# Designing a minibinder against purine nucleoside phosphorylase

The target, purine nucleoside phosphorylase from Desulfovibrionaceae: MAPSRCRFVVSACLAGEYCRYDGGSNACAAVRELVRRGAAVTACPEGLACLPVPRPPCEIREGRVLSQDGRDLTADFFRGARLAMEIASRHGCTAAILKRRSPSCGVGQIYDGTFSRTLCPGDGLWARMLREAGFALYTEEHLPEDI

The starting binder, 75 residues long: QKFKIKKMTKEEAKKLIKKVKEKYGDDAVYVDENGEIFNWSSDDIKDFLKEVGVESKDALLIKNKDGNWTLFYAQ

The predicted pose of the binder on its target:
């Protein structure tokens, strides 16, 4: 049986899931409503990669995903992003609403890998895959119209 | 290891997908109209990636809206 189709894939923390690195969520009422009425499916790349909650924060530097405690988690983040891409594809999604600045989900801006709250241009790993696949990309700060 | 991107021609991408399916069957990888290849096994995909000049156990192949293909991988 094919999965239900829907327009959006969304960062799971925006739907209220407690999957942030610190165990919190980023619940966004508009996103939760999309999920409730079947217009969106959730994915958390870091949860799909089986990373623990809580976990040290991560930033991207020179193509690597590095944790604040010095671990290189590039392979884990890549696998999680690939699995999140599969969810979006299986549900026929054409748009994504992603948590801003995240190393997986950041759209147009991410932290620069110095763990100093410094932003630079760039996409998180999953966001870059979605952009290349032609998805319309939104964030909790710039939601789509007519939702 | 680093997150990397390789642009691929339509012919290269279709040939890769065909070879994986011929060797392991249609269920070995997930590929839809968007051109995604999901790792069925790290060892299985590694040899096929070498045929396109990539040394990795983990990859995703995406078809762009303009008809070109992009291979994402970690190396």
């Amino acid at each position: 049986m094919a999965p239900s189709r829907c327009r959006f894939v969304v960062s799971a923390c925006l739907a209220g899931e407690y999957c942030r690195y610190d165990g919190g969520s980023n619940a966004c009422a508009a996103v939760r409503e999309l999920v409730r009425r079947g217009a969106a499916v959730t994915a958390c790349p870091e949860g799909l990669a089986c990373l623990p909650v809580p976990r040290p924060p991560c930033e991207i530097r020179e193509g690597r995903v590095l944790s604040q405690d010095g671990r290189d988690l590039t392979a884990d983040f890549f696998r999680g992003a690939r699995l999140a891409m599969e969810i979006a594809s299986r549900h026929g999604c054409t748009a994504a609403i992603l948590k801003r600045r995240s190393p997986s989900c950041g759209v147009g801006q991410i932290y620069d890998g110095t763990f100093s709250r410094t932003l630079c241009p760039g996409d998180g790993l999953w966001a870059r895959m979605l952009r290349e696949a032609g998805f319309a990309l939104y964030t909790e700060e710039h939601l789509p119209e007519d939702i | 290891q680093k997150f990397k991107i390789k642009k691929m021609t339509k012919e290269e991408a279709k040939k890769l997908i065909k070879k994986v399916k011929e060797k392991y069957g249609d269920d070995a990888v997930y590929v839809d109209e968007n051109g995604e290849i999901f790792n069925w096994s790290s060892d299985d995909i590694k040899d096929f990636l070498k045929e396109v000049g990539v040394e990795s156990k983990d990859a995703l192949l995406i078809k762009n809206k303009d008809g070109n293909w992009t291979l994402f991988y970690a190396q």

The site is largely helical. The binder's strands cover a nonpolar patch of target Phe78, Met85, Leu125 and Met129, bordered by Arg82, Ser89, Arg128 and Glu132. All structures and outcomes here come from comparing computer predictions, not from measurement.

Each variant is built on the current lead, initially the starting design. Replaced residues are always the binder's, and the residues they touch are the target's.

1. Gln1 hydrogen-bonds through its backbone to Arg64 and Thr74, Lys7 pairs with Glu132, Asn34 has no steady partner, and Phe38 rests on Met85 and Glu86. Do Gln1→Leu, Lys7→Arg, Asn34→Leu and Phe38→Tyr favour binding or disfavour it? Result: They are predicted to disfavour it. Leu1 keeps the old contacts and Leu34 reaches Ser89, but Tyr38 loses its footing. Arg7 retains the salt bridge while sitting near the positive Arg128. Lost packing or repulsion could be responsible.

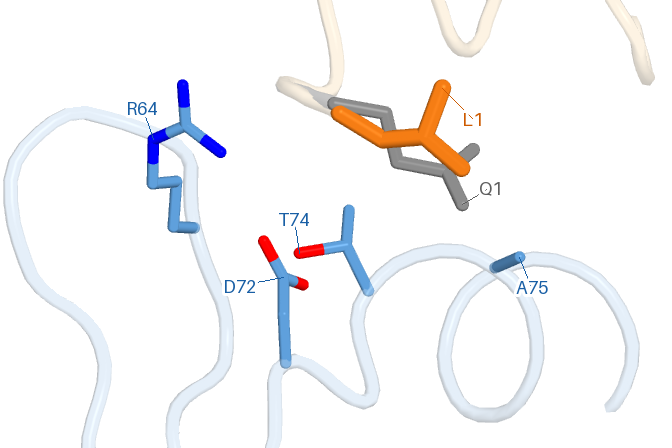
Gln1→Leu, with the old side chain gray, the new one orange, and target Arg64, Asp72, Thr74 and Ala75 blue. Dashes in these pictures mark polar contacts in a single prediction; the text counts only contacts that most of the models share.

2. Phe38 lies against Met85 and Glu86, while Ala59 grazes Phe78 and Arg82. How is binding affected by Phe38→His and Ala59→Tyr? Result: Very negatively, in the prediction. No reliable pose emerges. Histidine may be too polar for Met85, or tyrosine too bulky for position 59.

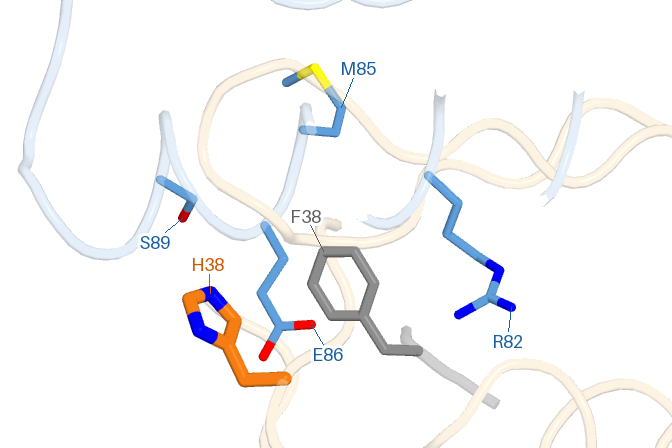
Phe38→His on the lead's pose, with target Arg82, Met85, Glu86 and Ser89.

3. Phe3 touches Phe78 and Leu125 and bonds backbone to backbone with Gly63. Glu36 hydrogen-bonds to Ser89, and Ile62 and Phe72 both meet Met129. Is binding preserved with Phe3→Pro, Glu36→His, Ile62→Ser and Phe72→Asn? Result: No, predicted binding is greatly reduced. The binder cannot be placed confidently, perhaps because small polar residues cover the nonpolar patch poorly.

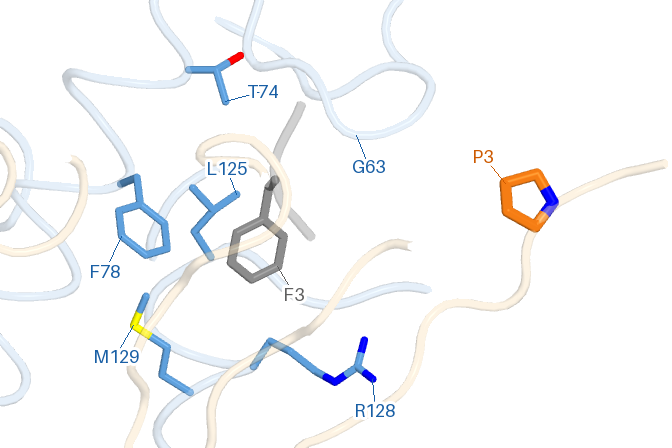
Phe3→Pro on the lead's pose, near target Gly63, Phe78 and Leu125.

4. Phe3 and Phe72 share Phe78, Phe38 covers Met85, and Asn64 brushes Glu132. Do Phe3→Tyr, Phe38→Leu, Asn64→Leu and Phe72→His hold the target more firmly than the current lead does? Result: No, far less firmly, as modelled. The pose is uncertain. Polar groups on the rings beside Phe78 may be costly to bury.

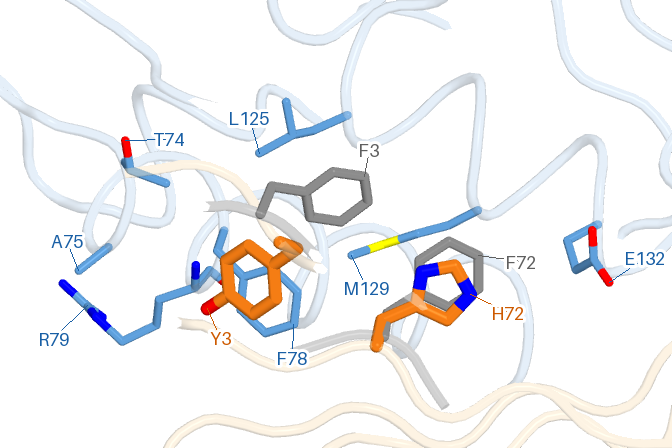
Phe3→Tyr and Phe72→His on the lead's pose, near target Phe78, Leu125, Met129 and Glu132.

5. Phe3 contacts Phe78 and Leu125, Lys7 pairs with Glu132, Ile37 has no steady partner, and Ala59 skims Phe78. Does binding go down after Phe3→Ala, Lys7→Met, Ile37→Met and Ala59→Ile? Result: Yes, computed binding drops sharply. There is no dependable pose to inspect, but methionine cannot form the salt bridge, and isoleucine may crowd position 59.

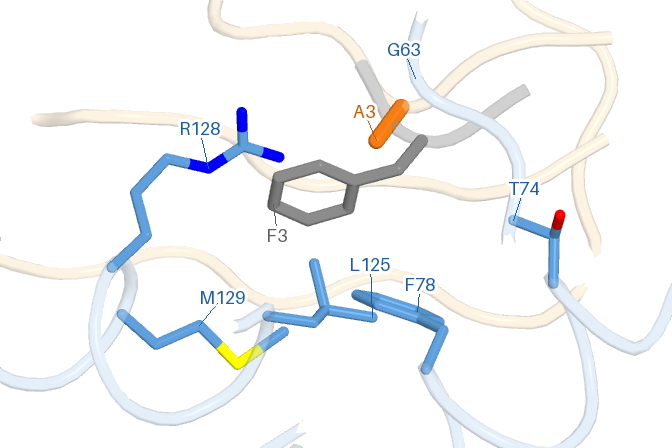
Phe3→Ala near target Gly63, Phe78 and Leu125.

6. Gln1 meets Arg64 and Thr74, Asn64 and Lys65 make only glancing contacts, and Phe72 nestles among Phe78, Arg128, Met129 and Glu132. In what direction, if any, would Gln1→Glu, Asn64→Thr, Lys65→Pro and Phe72→Trp move binding? Result: Steeply downward, by prediction. No convincing complex appears. Tryptophan may be too large, or proline may distort its loop.

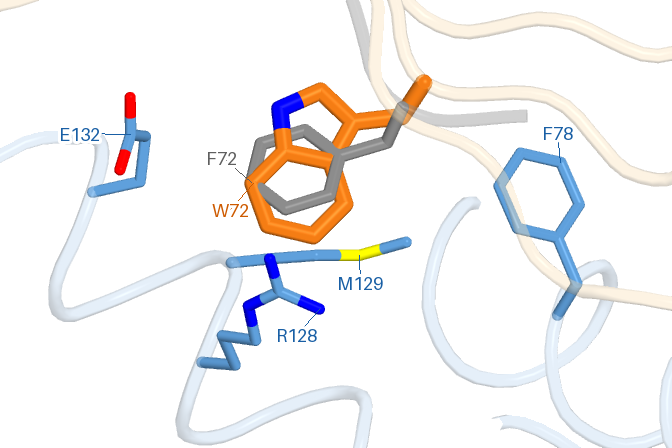
Phe72→Trp with target Phe78, Arg128, Met129 and Glu132.

7. Phe3 ties the first strand to Gly63, Phe78 and Leu125, whereas Lys63 makes no lasting contact. Do Phe3→Gly and Lys63→Pro favour binding or disfavour it? Result: They strongly disfavour modelled binding. Gly3 merely brushes Arg128, Pro63 grazes Ala133, and binder Gln1 and Lys2 lose contacts. Glycine and proline both suit strands poorly, so a disturbed backbone is plausible.

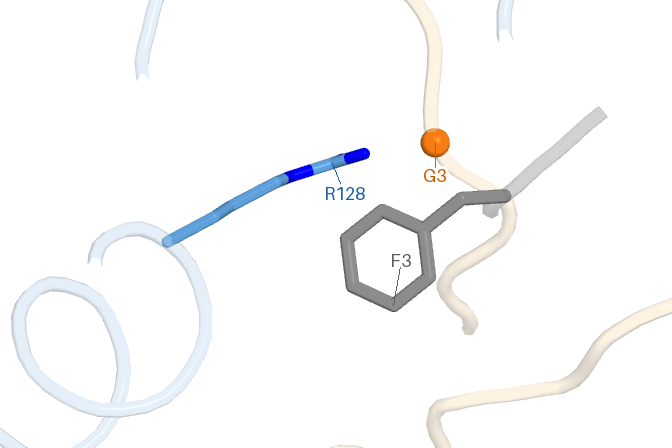
Phe3→Gly with target Arg128, the old binder laid onto the new pose.

8. Phe3 sits on Phe78, Glu36 bonds to Ser89, Leu60 touches Arg82, Met85 and Met129, and Asn64 skims Glu132. How is binding affected by Phe3→Tyr, Glu36→Tyr, Leu60→Met and Asn64→Glu? Result: The predicted effect is strongly negative. Without a trustworthy pose the cause is unclear, though Tyr3 again brings a hydroxyl to the nonpolar patch, and Glu64 could repel Glu132.

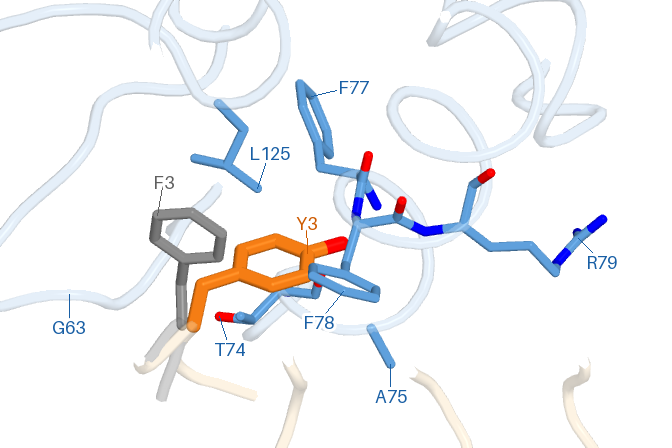
Phe3→Tyr on the lead's pose, near target Gly63, Phe78 and Leu125.

9. Phe3 engages Gly63, Phe78 and Leu125, and Glu36 bonds to Ser89. Is binding preserved with Phe3→Ala and Glu36→Lys? Result: Yes, essentially preserved in the prediction, and the current lead stays. Ala3 keeps the Gly63 bond and the Leu125 contact, while Lys36 only brushes Ala133. The ring at position 3 appears dispensable, which casts suspicion on the other replacements in variant 5.

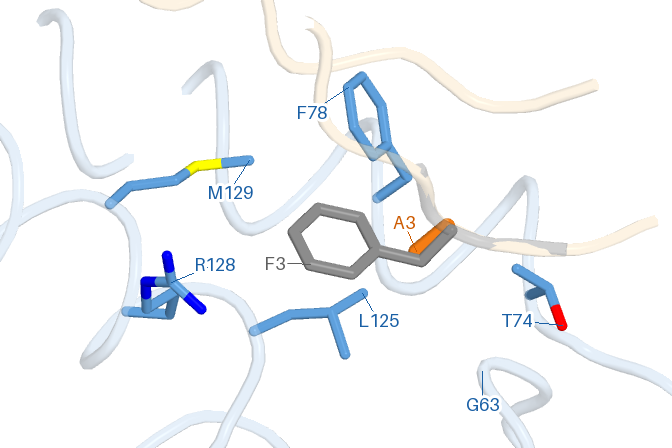
Phe3→Ala near target Gly63, Phe78 and Leu125.

10. Phe3 and Ala74 both touch Phe78, Glu36 bonds to Ser89, and Lys65 grazes Gly134. Do Phe3→Leu, Glu36→Asn, Lys65→Ile and Ala74→Leu leave the target more firmly bound? Result: Yes, more firmly, as computed, and all four enter the current lead. Leu3 gives up the Gly63 bond but contacts Phe78, Leu125 and Arg128. Asn36 keeps the Ser89 bond, and Leu74 spans Ala75 and Phe78. Ile65 settles against Thr94, Gly134 and Phe135, adding a backbone hydrogen bond to Ala133. Broader nonpolar coverage probably helps, though no single replacement can be credited.

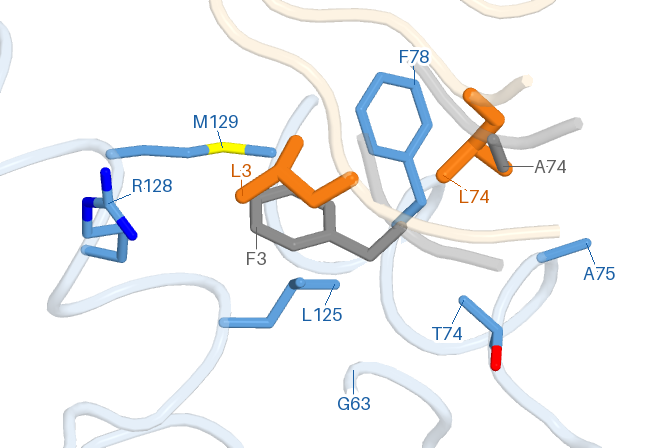
Phe3→Leu and Ala74→Leu near target Ala75, Phe78, Leu125 and Arg128.

11. Leu60 now lies among Phe78, Arg82, Met85 and Met129, and Asn64 rests on Ala133. Does binding go down after Leu60→Tyr and Asn64→Tyr? Result: Yes, predicted binding falls a long way. The binder has no clear placement, and the space around position 60 may be too tight for a ring.

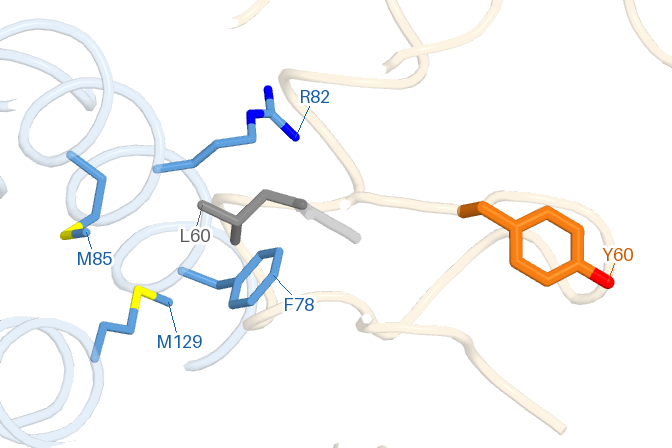
Leu60→Tyr on the lead's pose, with target Phe78, Arg82, Met85 and Met129.

12. Leu3 and Leu60 both press against Phe78, while Asn39 and Ser41 just reach Arg82. Which way, if any, would Leu3→Val, Asn39→Leu, Ser41→Asn and Leu60→Ser move binding? Result: Far downward, as modelled. No reliable pose is found. Serine at position 60 probably leaves the middle of the patch poorly covered, though the other replacements may contribute.

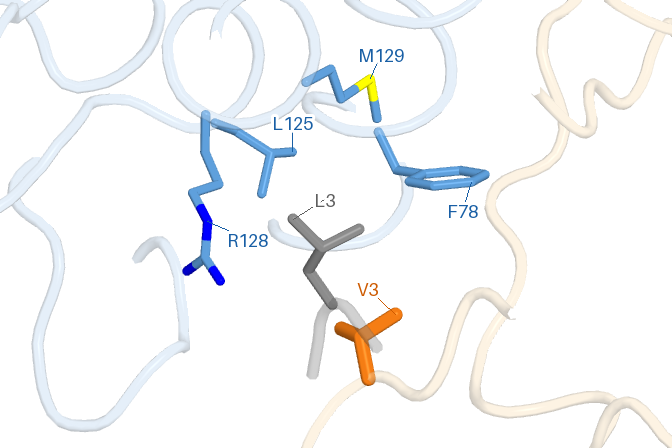
Leu3→Val on the lead's pose, with target Phe78, Leu125, Arg128 and Met129.

13. Lys2 bonds to the Glu62 backbone, Ile65 contacts Thr94, Gly134 and Phe135, and Phe72 and Leu74 share Phe78. Do Lys2→Tyr, Ile65→Leu, Phe72→Leu and Leu74→Ile favour binding or disfavour it? Result: They heavily disfavour predicted binding. Tyr2 lies against Gly63, Arg64 and Thr74 without the hydrogen bond, Leu65 loses Gly134, and Leu72 no longer reaches Phe78. Ile74 keeps the old partners. Shape seems to matter as well as hydrophobicity.

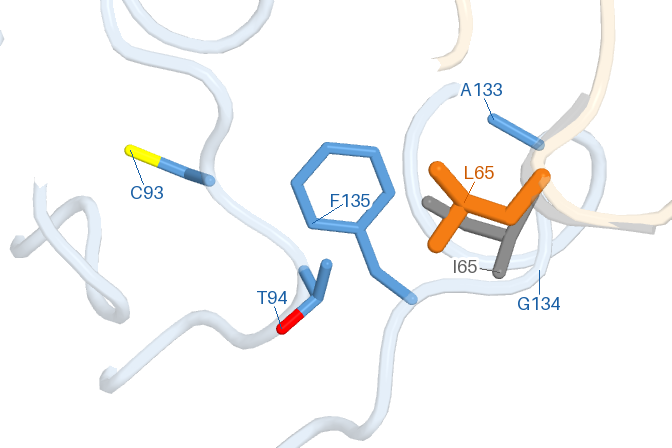
Ile65→Leu near target Thr94, Ala133, Gly134 and Phe135.

14. Gln1 now only skims Gly63, Arg64, Thr74 and Ala75, and Ala59 grazes Phe78 and Arg82. How is binding affected by Gln1→Leu and Ala59→Phe? Result: Negatively, by prediction. Both new residues remain marginal, so the contacts do not explain the decline.

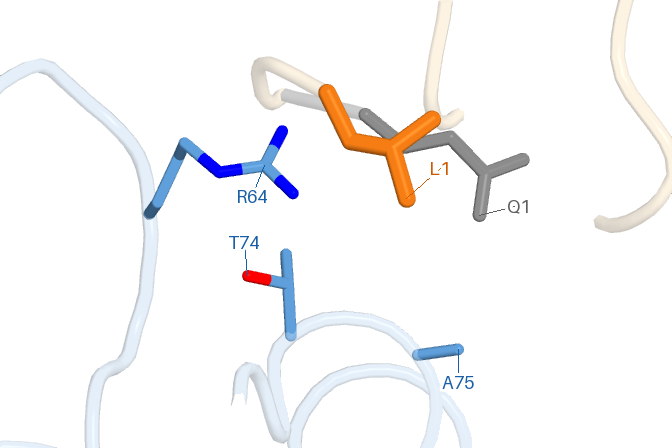
Gln1→Leu with target Arg64, Thr74 and Ala75.

15. Neither Ile37, in a loop, nor Phe48, in the second helix, steadily touches the target. Is binding preserved with Ile37→Val and Phe48→Val? Result: Preserved and improved in the prediction, so both join the current lead. Neither valine makes steady contact either. Smaller side chains might let the binder's fold settle differently, but that is conjecture.

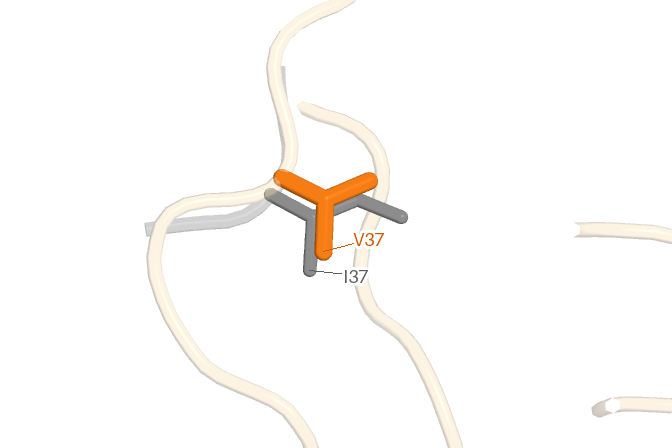
Ile37→Val, with no target residue near enough to draw.

16. Asn39 now hydrogen-bonds to Arg82, while Glu51, in the second helix, has no steady partner. Do Asn39→Asp and Glu51→Asp hold the target more firmly than the current lead does? Result: No, less firmly, as computed. Asp39 only brushes Arg82 and Glu86. Binder Asn36 gains packing against Ser89, but binder Asp58 loses its salt bridge to Arg82. A new negative charge near Glu86 may upset this polar network.

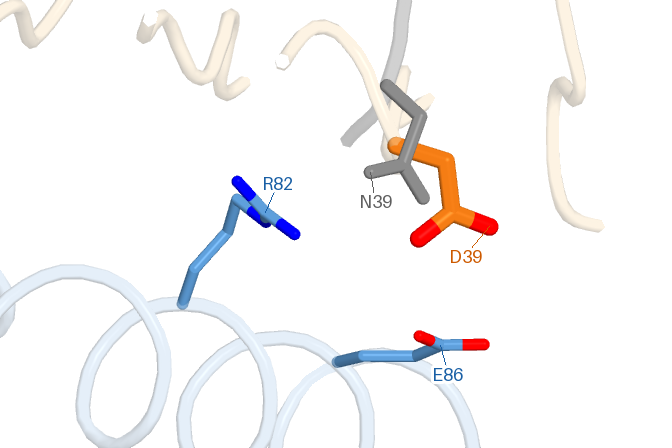
Asn39→Asp with target Arg82 and Glu86.

The best design is variant 15, predicted to bind far better than the start, with a confidently modelled interface. It carries Phe3→Leu, Glu36→Asn, Ile37→Val, Phe48→Val, Lys65→Ile and Ala74→Leu.

Its sequence: QKLKIKKMTKEEAKKLIKKVKEKYGDDAVYVDENGNVFNWSSDDIKDVLKEVGVESKDALLIKNIDGNWTLFYLQ

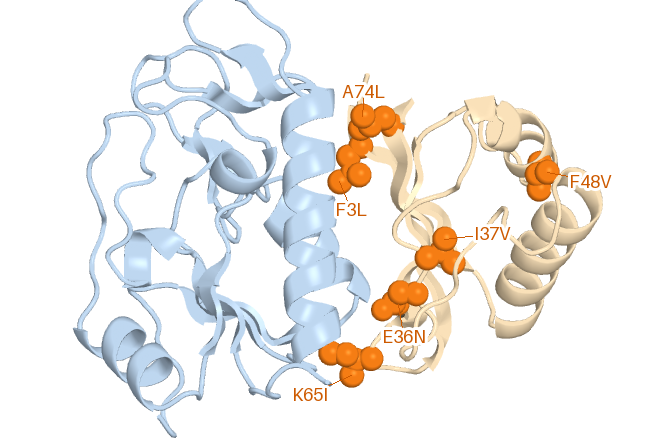
The final complex, with the target pale blue, the binder pale orange, and side chains that differ from the start as orange spheres.

The predictions favour well-fitted nonpolar side chains at the centre: binder Leu3, Leu60 and Leu74 around target Phe78, binder Phe38 and Ile62 on target Met85, and binder Phe72 on target Met129. Binder Ile65 extends this coverage to target Thr94 and Phe135. At the rim they favour polar partners, with binder Lys7 pairing with target Glu132, binder Asp58 and Asn39 with target Arg82, and binder Asn34 and Asn36 with target Ser89.

They disfavour variants that put glycine or proline in the binder's strands, enlarge its Ala59, make position 39 acidic, or replace its Phe38, Leu60 or Phe72. Because the replacements always come in groups, each of these lessons remains an inference.